Nanobody edits against a CopC family protein

A methionine on one of the target's β-strands lay in the midst of this site, with a leucine and a valine nearby and charged side chains on either flank. The target was a copper resistance CopC family protein from a candidate division NC10 bacterium, and the binder was a nanobody. Every structure here was a prediction, and each verdict on binding came from a computed assessment of the interface, with nothing measured.

The target sequence: MSPRALRLALAVAAGIIWACETGIPPAQGHAIILESEPRQDATVATPKRLVLRFNSRLEKPLCSVQLVGGPRQRPVALLRPEADAAPDTLAYPLPPLEPGSYKVRWKVMAADGHVTEGAVPFTVTGAAPAQK

The starting nanobody: QVQLQESGGGLVQAGGSLRLSCAASGNLNRSNVMGWYRQAPGKEREFVASITWGGKTFYADSVKGRFTISRDNAKNTVYLQMNSLKPEDTAVYYCAVIDMVPGDRFSSDDYWGQGTQVTVSS

The predicted pose of the binder on its target:
């Protein structure tokens, strides 16, 4: 779709430009997420870090990562990114998270200028997490 | 919301040059990246070049050294100077505004132009 936002990343076109279009982009050379911590759809007790690893080097100053969730489905302010993460990796220390559903939204630029985006959902349990 | 208007496309012989322009209306911010993508018949849309608010540029390998992107922030306009054109550059060229950080909201807003045809004959 799509170019629309369909993202950019992938999309079956069909004239997305014409009215209900969304973004693309294309296949080769795109930053594709390879792994995450928490993993997609994981249930975790006390996640300490948010880590997103990609298949290519990122233009980190242009990348953004947003976390939304918890009992009220609100944005969670992320701390500063970890400065010494590998060039293909975005990493953030996490504040304590309340139990509930969360979604990481990411939008990144690879070193060659391609922009892609996606999401990583996960759940934080109400199991007795170590308060400290 | 942003509206985009491309111009400058056309027919040119191989080795020739064209200059594309794209004027954006509406409110742009410092997180917007403006750029050009292209789509040839039967192929997926591909990245060509982009430029940040601060002037940092990015180019696909296939156009480095031949294409130059620039922007005029006062006019909200991005330009693509295309030199040494080859038949494989034939495509519809789309202007795009990509918001890398849409403020404090959890959303992503990208805007696309209608496209302008570039045809390079051998």
């Amino acid at each position: 779709m799509s170019p629309r936002a369909l993202r950019l990343a992938l999309a079956v076109a069909a004239g997305i430009i014409w009215a209900c279009e969304t973004g693309i982009p294309p296949a080769q050379g795109h930053a594709i997420i390879l792994e995450s911590e928490p993993r997609q759809d994981a249930t975790v007790a006390t996640p300490k870090r948010l880590v997103l690893r990609f298949n290519s080097r990122l233009e980190k100053p242009l990348c953004s990562v947003q976390l939304v969730g918890g009992p009220r489905q609100r944005p969670v302010a992320l701390l500063r990114p970890e400065a010494d993460a590998a060039p293909d990796t975005l990493a953030y220390p996490l504040p304590p998270l309340e139990p509930g559903s969360y979604k990481v939204r990411w939008k990144v630029m690879a070193a060659d200028g391609h922009v892609t985006e996606g999401a990583v959902p996960f759940t934080v349990t109400g199991a007795a997490p170590a308060q400290k | 919301q942003v509206q985009l208007q491309e111009s400058g496309g056309g027919l040119v012989q191989a080795g020739g040059s064209l200059r594309l322009s794209c004027a954006a209306s509406g409110n742009l911010n410092r997180s917007n990246v403006m750029g050009w993508y292209r789509q040839a018949p039967g192929k997926e849309r591909e990245f060509v070049a982009s430029i940040t608010w601060g002037g940092k540029t990015f180019y696909a390998d296939s156009v480095k050294g031949r294409f130059t992107i620039s922007r005029d922030n006062a006019k909200n306009t991005v330009y693509l100077q295309m030199n040494s054109l080859k038949p494989e550059d034939t495509a519809v060229y789309y202007c795009a505004v990509i918001d890398m950080v849409p403020g404090d909201r959890f959303s992503s807003d990208d805007y696309w132009g209608q496209g302008t045809q570039v045809t390079v004959s051998s």

Residues were numbered sequentially along each chain, without an antibody numbering scheme. In the starting model, the binder's Val33 in CDR1, Phe58 in CDR2 and Met100 in CDR3 all rested against that methionine, the target's Met109. Binder Lys56 and Asp110 formed salt bridges with target Glu59 and Lys107, respectively. Each round edited the nanobody and compared the result with the baseline, the best design up to that point.

Round 1. V101G left predicted binding unchanged. The binder's Val101, in CDR3, had only grazed the target's Ser64, whereas glycine reached it with a backbone hydrogen bond. The pose shifted, bringing binder Phe106 against target Trp106 and Lys107 and giving binder Ser107 a backbone hydrogen bond to Lys107. These extra contacts brought no clear advantage, and the starting design remained the baseline.

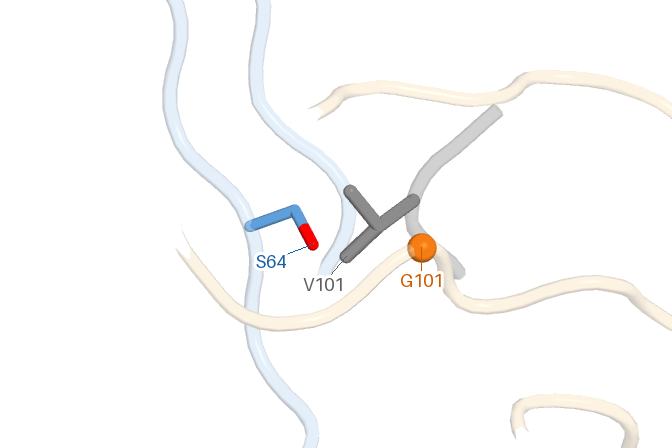
V101G beside target Ser64, with the old side chain in gray, the new one in orange and the target's residues in blue. Throughout, dashed lines are the polar contacts of just the one model drawn; the discussion ignores those that don't recur across predictions.

Round 2. With S31F+T52I, predicted binding was about the same. Binder position 31, in CDR1, made no lasting contact as either serine or phenylalanine. In CDR2, Thr52 had leaned on the target's Leu62, and the more hydrophobic isoleucine reached Met109 as well. The nanobody adopted a different pose, however, so this was more than a local improvement in fit. Neither edit was kept.

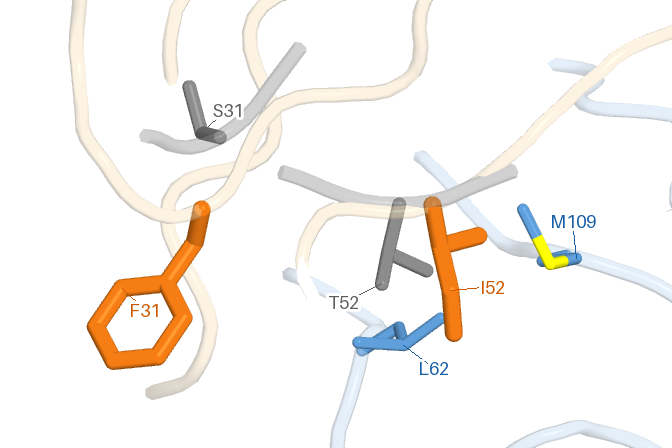
T52I and S31F, shown with target Leu62 and Met109.

Round 3. T52N+D110F was predicted to impair binding severely. The variant could not be placed reliably on the target, so its contacts were unknown. Asparagine put a polar amide where the binder's Thr52 had met target Leu62, while phenylalanine removed the CDR3 charge that had paired with target Lys107. Either change could have been costly, and both were discarded.

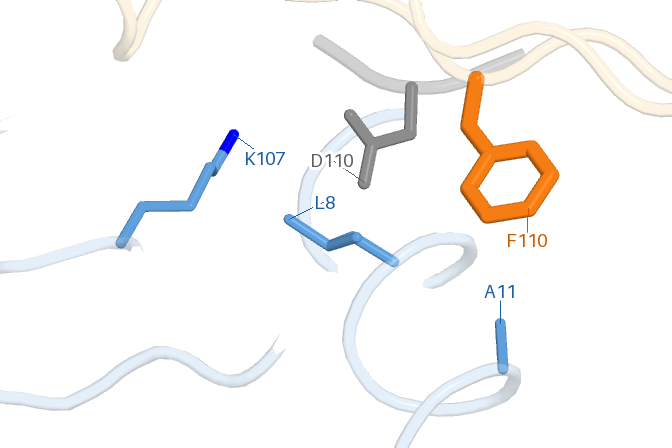
D110F, shown with target Leu8, Ala11 and Lys107.

Round 4. F106P made no appreciable difference to predicted binding. The binder's Phe106, in CDR3, had lain against the target's Arg105. Proline found no stable partner, and the pose shifted. The aromatic contact therefore seemed dispensable in this design, but with nothing gained the baseline stood.

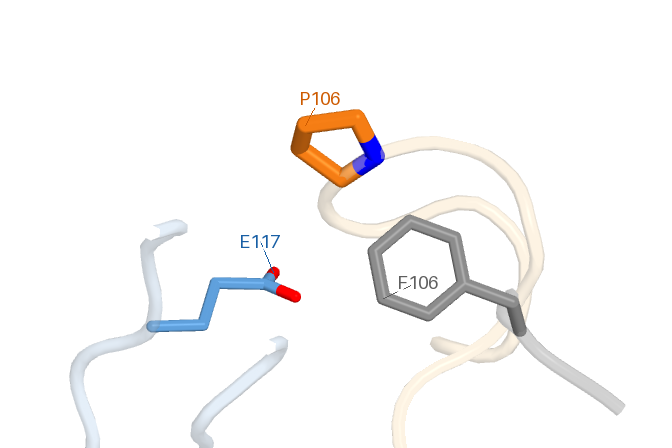
F106P near target Glu117, with the old binder laid onto the new pose.

Round 5. Predicted binding was sharply reduced by T52P+I98G, and no trustworthy pose emerged. The binder's Thr52 had touched target Leu62, and its Ile98, in CDR3, had covered target Val115. Glycine left no side chain for that hydrophobic contact, while proline may have distorted CDR2. The two effects could not be separated, and the pair was dropped.

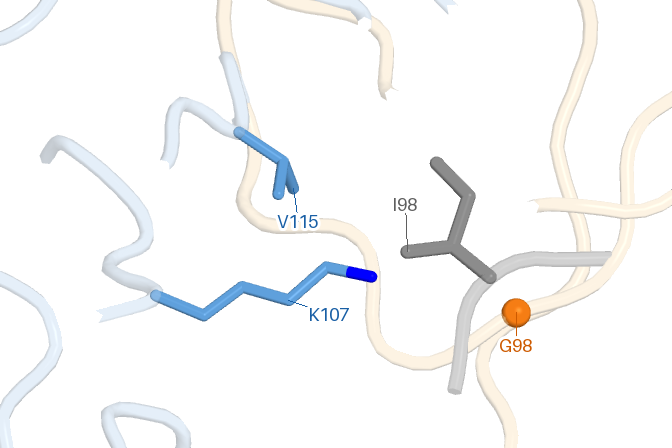
I98G with target Lys107 and Val115, the variant laid onto the earlier design's pose.

Round 6. W53S+S107D was predicted to diminish binding, with the variant's placement left uncertain. Neither the binder's Trp53 in CDR2 nor its Ser107 in CDR3 had held a consistent contact with the target, so the contacts did not explain the loss. An indirect effect on loop shape or charge was possible. The baseline was retained.

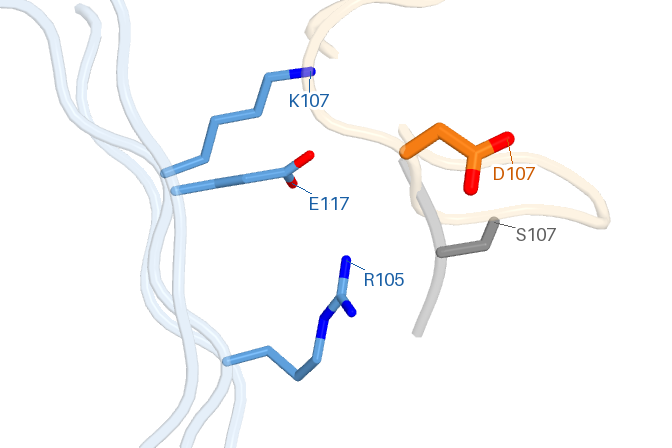
S107D with target Arg105, Lys107 and Glu117, the variant laid onto the earlier design's pose.

Round 7. Under V33F+V101H, predicted binding was reduced, and the model settled on no dependable pose. The binder's Val33 had sat against target Met109, while Val101 had just brushed target Ser64. A phenyl ring may have been too bulky for a spot that Phe58 and Met100 also crowded around, although the histidine could not be ruled out. Both edits were set aside.

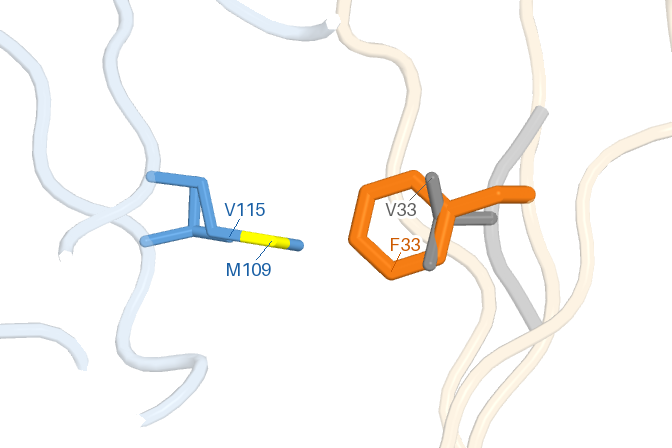
V33F, shown with target Met109 and Val115.

Round 8. M100P+S108D was predicted to impair binding greatly, again without a credible pose. The binder's Met100 had spread across target Lys107, Val108, Met109 and Val115, and its backbone had hydrogen-bonded to Ser64. Proline offered neither that reach nor a backbone NH. Further along CDR3, Ser108 had hydrogen-bonded to target Glu117, which an aspartate would tend to repel. With two plausible causes of harm, neither edit could be singled out, and neither was kept.

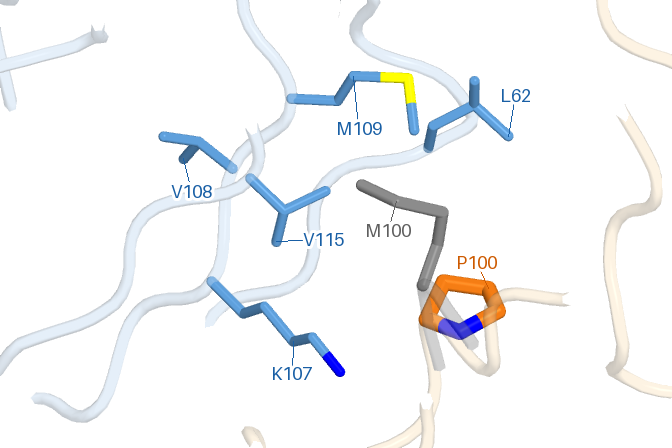
M100P, shown with target Leu62, Lys107, Val108, Met109 and Val115.

Round 9. Predicted binding was essentially unchanged after R105K+F106H. In CDR3, the binder's Arg105 had had no regular partner, and its lysine replacement came only into glancing contact with the target's own Arg105. His106 gave up the packing that phenylalanine had made on that same target arginine. As the pose shifted, binder Phe58 traded target Leu62 for Ala111, and binder Met100 picked up Leu62. The baseline stayed as it was.

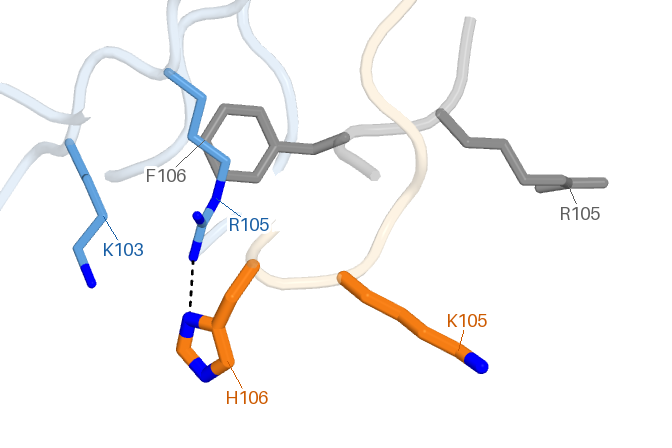
F106H and R105K with target Lys103 and Arg105, the old binder laid onto the new pose.

Round 10. K56D+F106H was predicted to diminish binding, and its pose was unreliable. The binder's Lys56, in CDR2, had formed the salt bridge with target Glu59, so aspartate replaced an attraction with a likely repulsion. His106 again replaced the ring that had rested on target Arg105. Because that edit had been tolerated in round 9, the charge reversal was the likelier cause, though it was never tested alone. The pair was rejected.

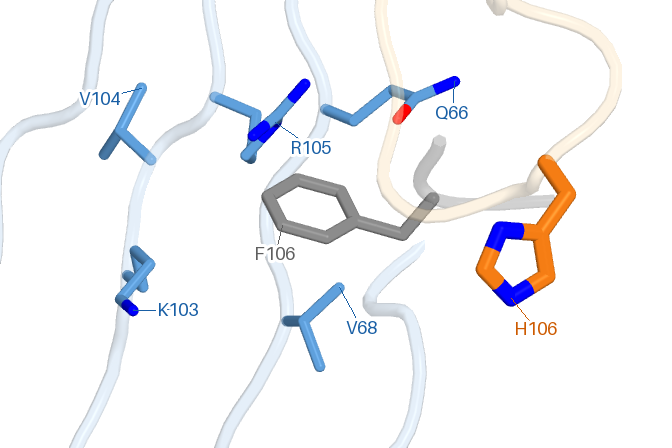
F106H with target Gln66, Val68, Lys103, Val104 and Arg105, the variant laid onto the earlier design's pose.

Round 11. P102Y+S108H was predicted to impair binding. The binder's Pro102, in CDR3, had scarcely reached target Gln66. Tyrosine lay across target Ser64, Gln66, Arg105, Trp106 and Lys107 and hydrogen-bonded to the Trp106 backbone, while binder His108 preserved the bond to target Glu117. Elsewhere, the shifted pose cost binder Phe47 its contact with target Gly113, and Phe58 exchanged Leu62 for Ala111. Those losses, or the removal of a loop-stiffening proline, may have outweighed the new packing. The edits were not adopted.

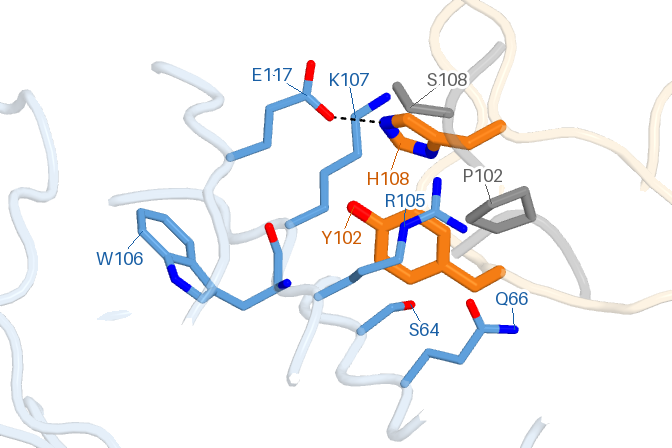
P102Y and S108H with target Ser64, Gln66, Arg105, Trp106, Lys107 and Glu117, the old binder laid onto the new pose.

Round 12. I98L+V101H left predicted binding much as it was. The binder's Leu98 covered target Val115 as isoleucine had, and His101 only skimmed target Cys63 and Ser64. The pose shifted, with binder Phe58 again moving from Leu62 to Ala111. The baseline held, but the tolerance of histidine here pointed more toward V33F as the trouble in round 7.

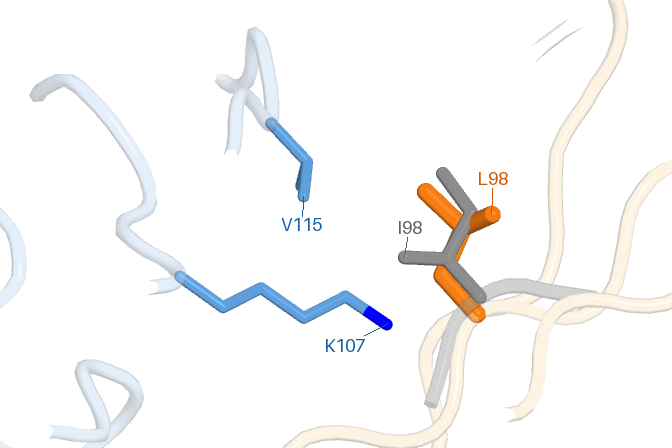
I98L, shown with target Lys107 and Val115.

Round 13. F58W+I98L was predicted to boost binding. The binder's Trp58 kept the contacts of phenylalanine with target Glu59, Leu62, Met109 and Gly113, extended to Asp112, and hydrogen-bonded to the backbone of Ala111. An indole suited this edge, offering a broad face for the hydrophobic residues and an NH for the loop. Leu98 stayed on target Val115.

The pose shifted too. Binder Val101 took over the backbone bond to target Ser64 from Met100, binder Gly103 bonded backbone to backbone with Val65, and binder Phe106 reached target Trp106. Binder Thr52 left Leu62, and Met100 left Val108. Given round 12, tryptophan seemed the likelier source of the gain, though it was not isolated. Both edits entered the baseline.

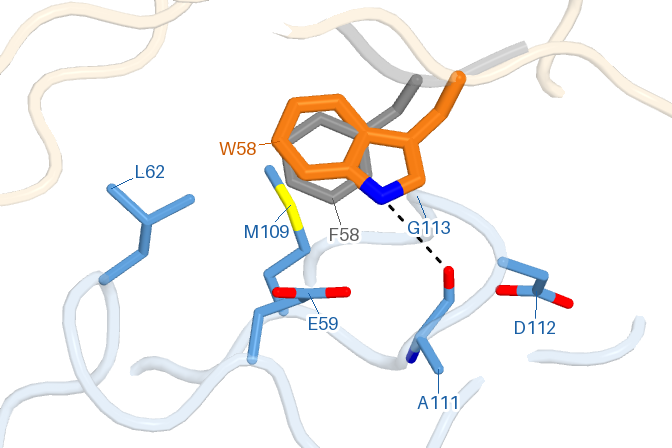
F58W, shown with target Glu59, Leu62, Met109, Ala111, Asp112 and Gly113.

Round 14. V101G, now on the new baseline, was predicted to improve binding. The binder's Val101 had made a backbone hydrogen bond to target Ser64, whereas glycine bonded backbone to backbone with Leu62. Binder Gly103 lost its bond to Val65, and binder Ser107 lost one to target Lys107. Glycine's flexibility may have let the loop settle more comfortably. The same edit had been neutral in round 1, so its value apparently depended on the pose established with Trp58 and Leu98. It was carried forward.

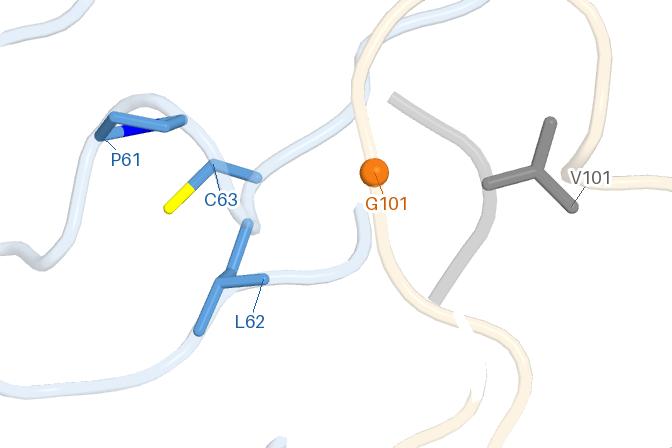
V101G, shown with target Pro61, Leu62 and Cys63.

Round 15. Predicted binding was improved by S50N+D99R. The binder's Ser50, in CDR2, had only fleetingly met target Met109 and Gly113, but the longer asparagine hydrogen-bonded to the Gly113 backbone. In CDR3, Arg99 kept the backbone bond that aspartate had made to target Lys107, with no new side-chain partner, and Gly101 gained a backbone bond to Ser64. The asparagine offered the more visible explanation, but the credit belonged to the pair, which joined the baseline.

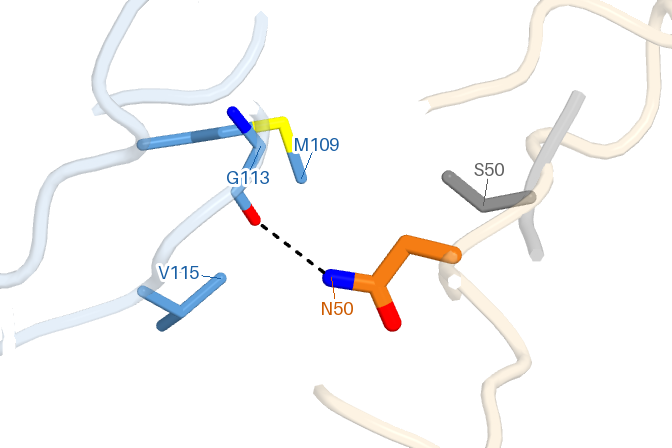
S50N, shown with target Met109, Gly113 and Val115.

Round 16. N50S+W58F was predicted to diminish binding. Back as serine, binder position 50 lost its hydrogen bond to target Gly113. Phe58 still touched target Glu59, Met109, Ala111, Asp112 and Gly113, but it lacked the Leu62 contact and the hydrogen bonds that tryptophan had by then made to both Glu59 and Ala111. This double reversal supported the joint value of Asn50 and Trp58, and both stayed.

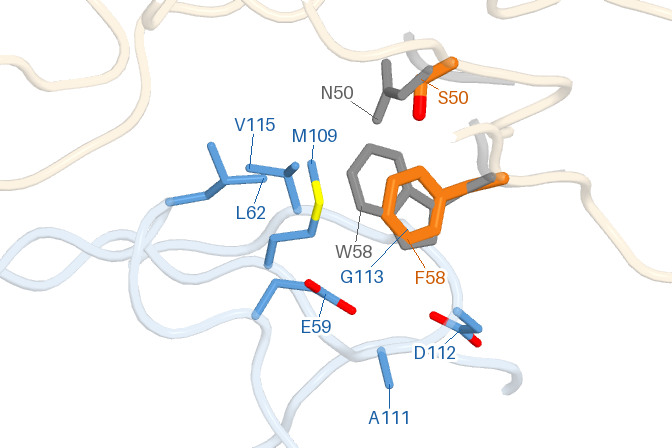
W58F and N50S, shown with target Glu59, Leu62, Met109, Ala111, Asp112, Gly113 and Val115.

Round 17. With L98F, predicted binding was reduced. Phenylalanine still lay on target Val115, as leucine had, but other contacts gave way. Binder Trp58 lost its hydrogen bond to Glu59 and its packing on Leu62, and binder Gly101 lost its bond to Ser64. The larger, stiffer ring probably nudged the interface out of alignment, and Leu98 was retained.

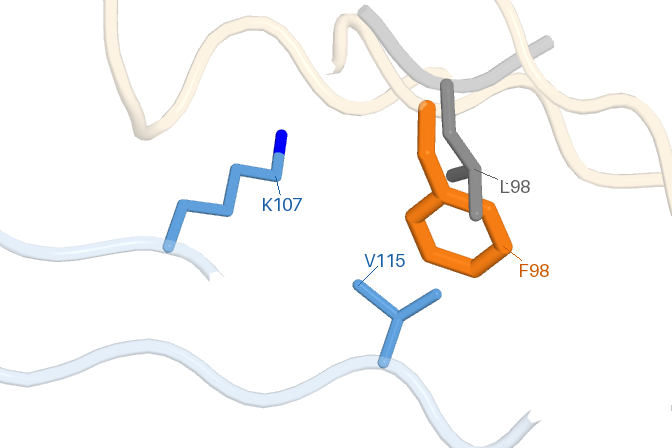
L98F, shown with target Lys107 and Val115.

The best design overall came from round 15 and carried S50N+F58W+I98L+D99R+V101G. Its predicted binding was greatly improved over the start, although the modelled interface was only moderately confident.

The final nanobody: QVQLQESGGGLVQAGGSLRLSCAASGNLNRSNVMGWYRQAPGKEREFVANITWGGKTWYADSVKGRFTISRDNAKNTVYLQMNSLKPEDTAVYYCAVLRMGPGDRFSSDDYWGQGTQVTVSS

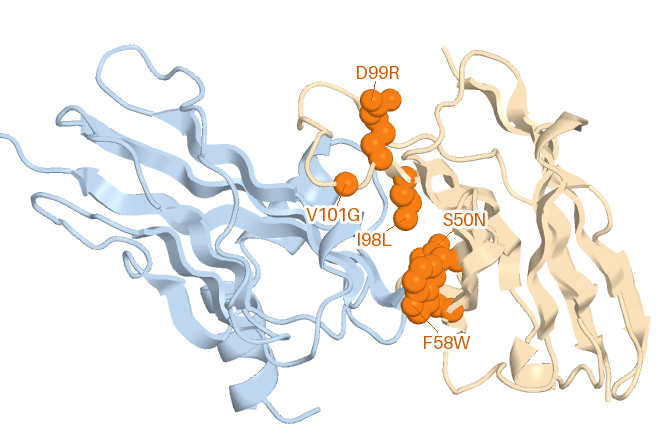
The whole final complex, with the target in pale blue, the binder in pale orange and the side chains that differ from the start as orange spheres.

For this target, the predictions favored a closely fitted hydrophobic cover over Leu62, Met109 and Val115, supplied by the binder's Val33, Trp58, Leu98 and Met100. Position 98 did best with a branched aliphatic side chain. At the target's loop from Ala111 to Gly113, they favored hydrogen-bond donors able to reach the backbone, namely binder Trp58 and Asn50, with framework Phe47 resting on Gly113 and His114. Binder Lys56 and Asp110 supplied the opposite charges for target Glu59 and Lys107. Once Trp58 and Leu98 were in place, glycine was preferred at binder position 101, where the backbone met target Leu62 and Ser64. Phe106 packed broadly in the final model, though it had been replaceable in the starting design.

The predictions argued most directly against phenylalanine at binder position 98. From paired edits, they also cautioned against bulk at 33, glycine at 98, proline at 52 or 100, loss of the Asp110 salt bridge, and acidic side chains facing target Glu59 or Glu117. Extra contacts alone were no guarantee of better predicted binding.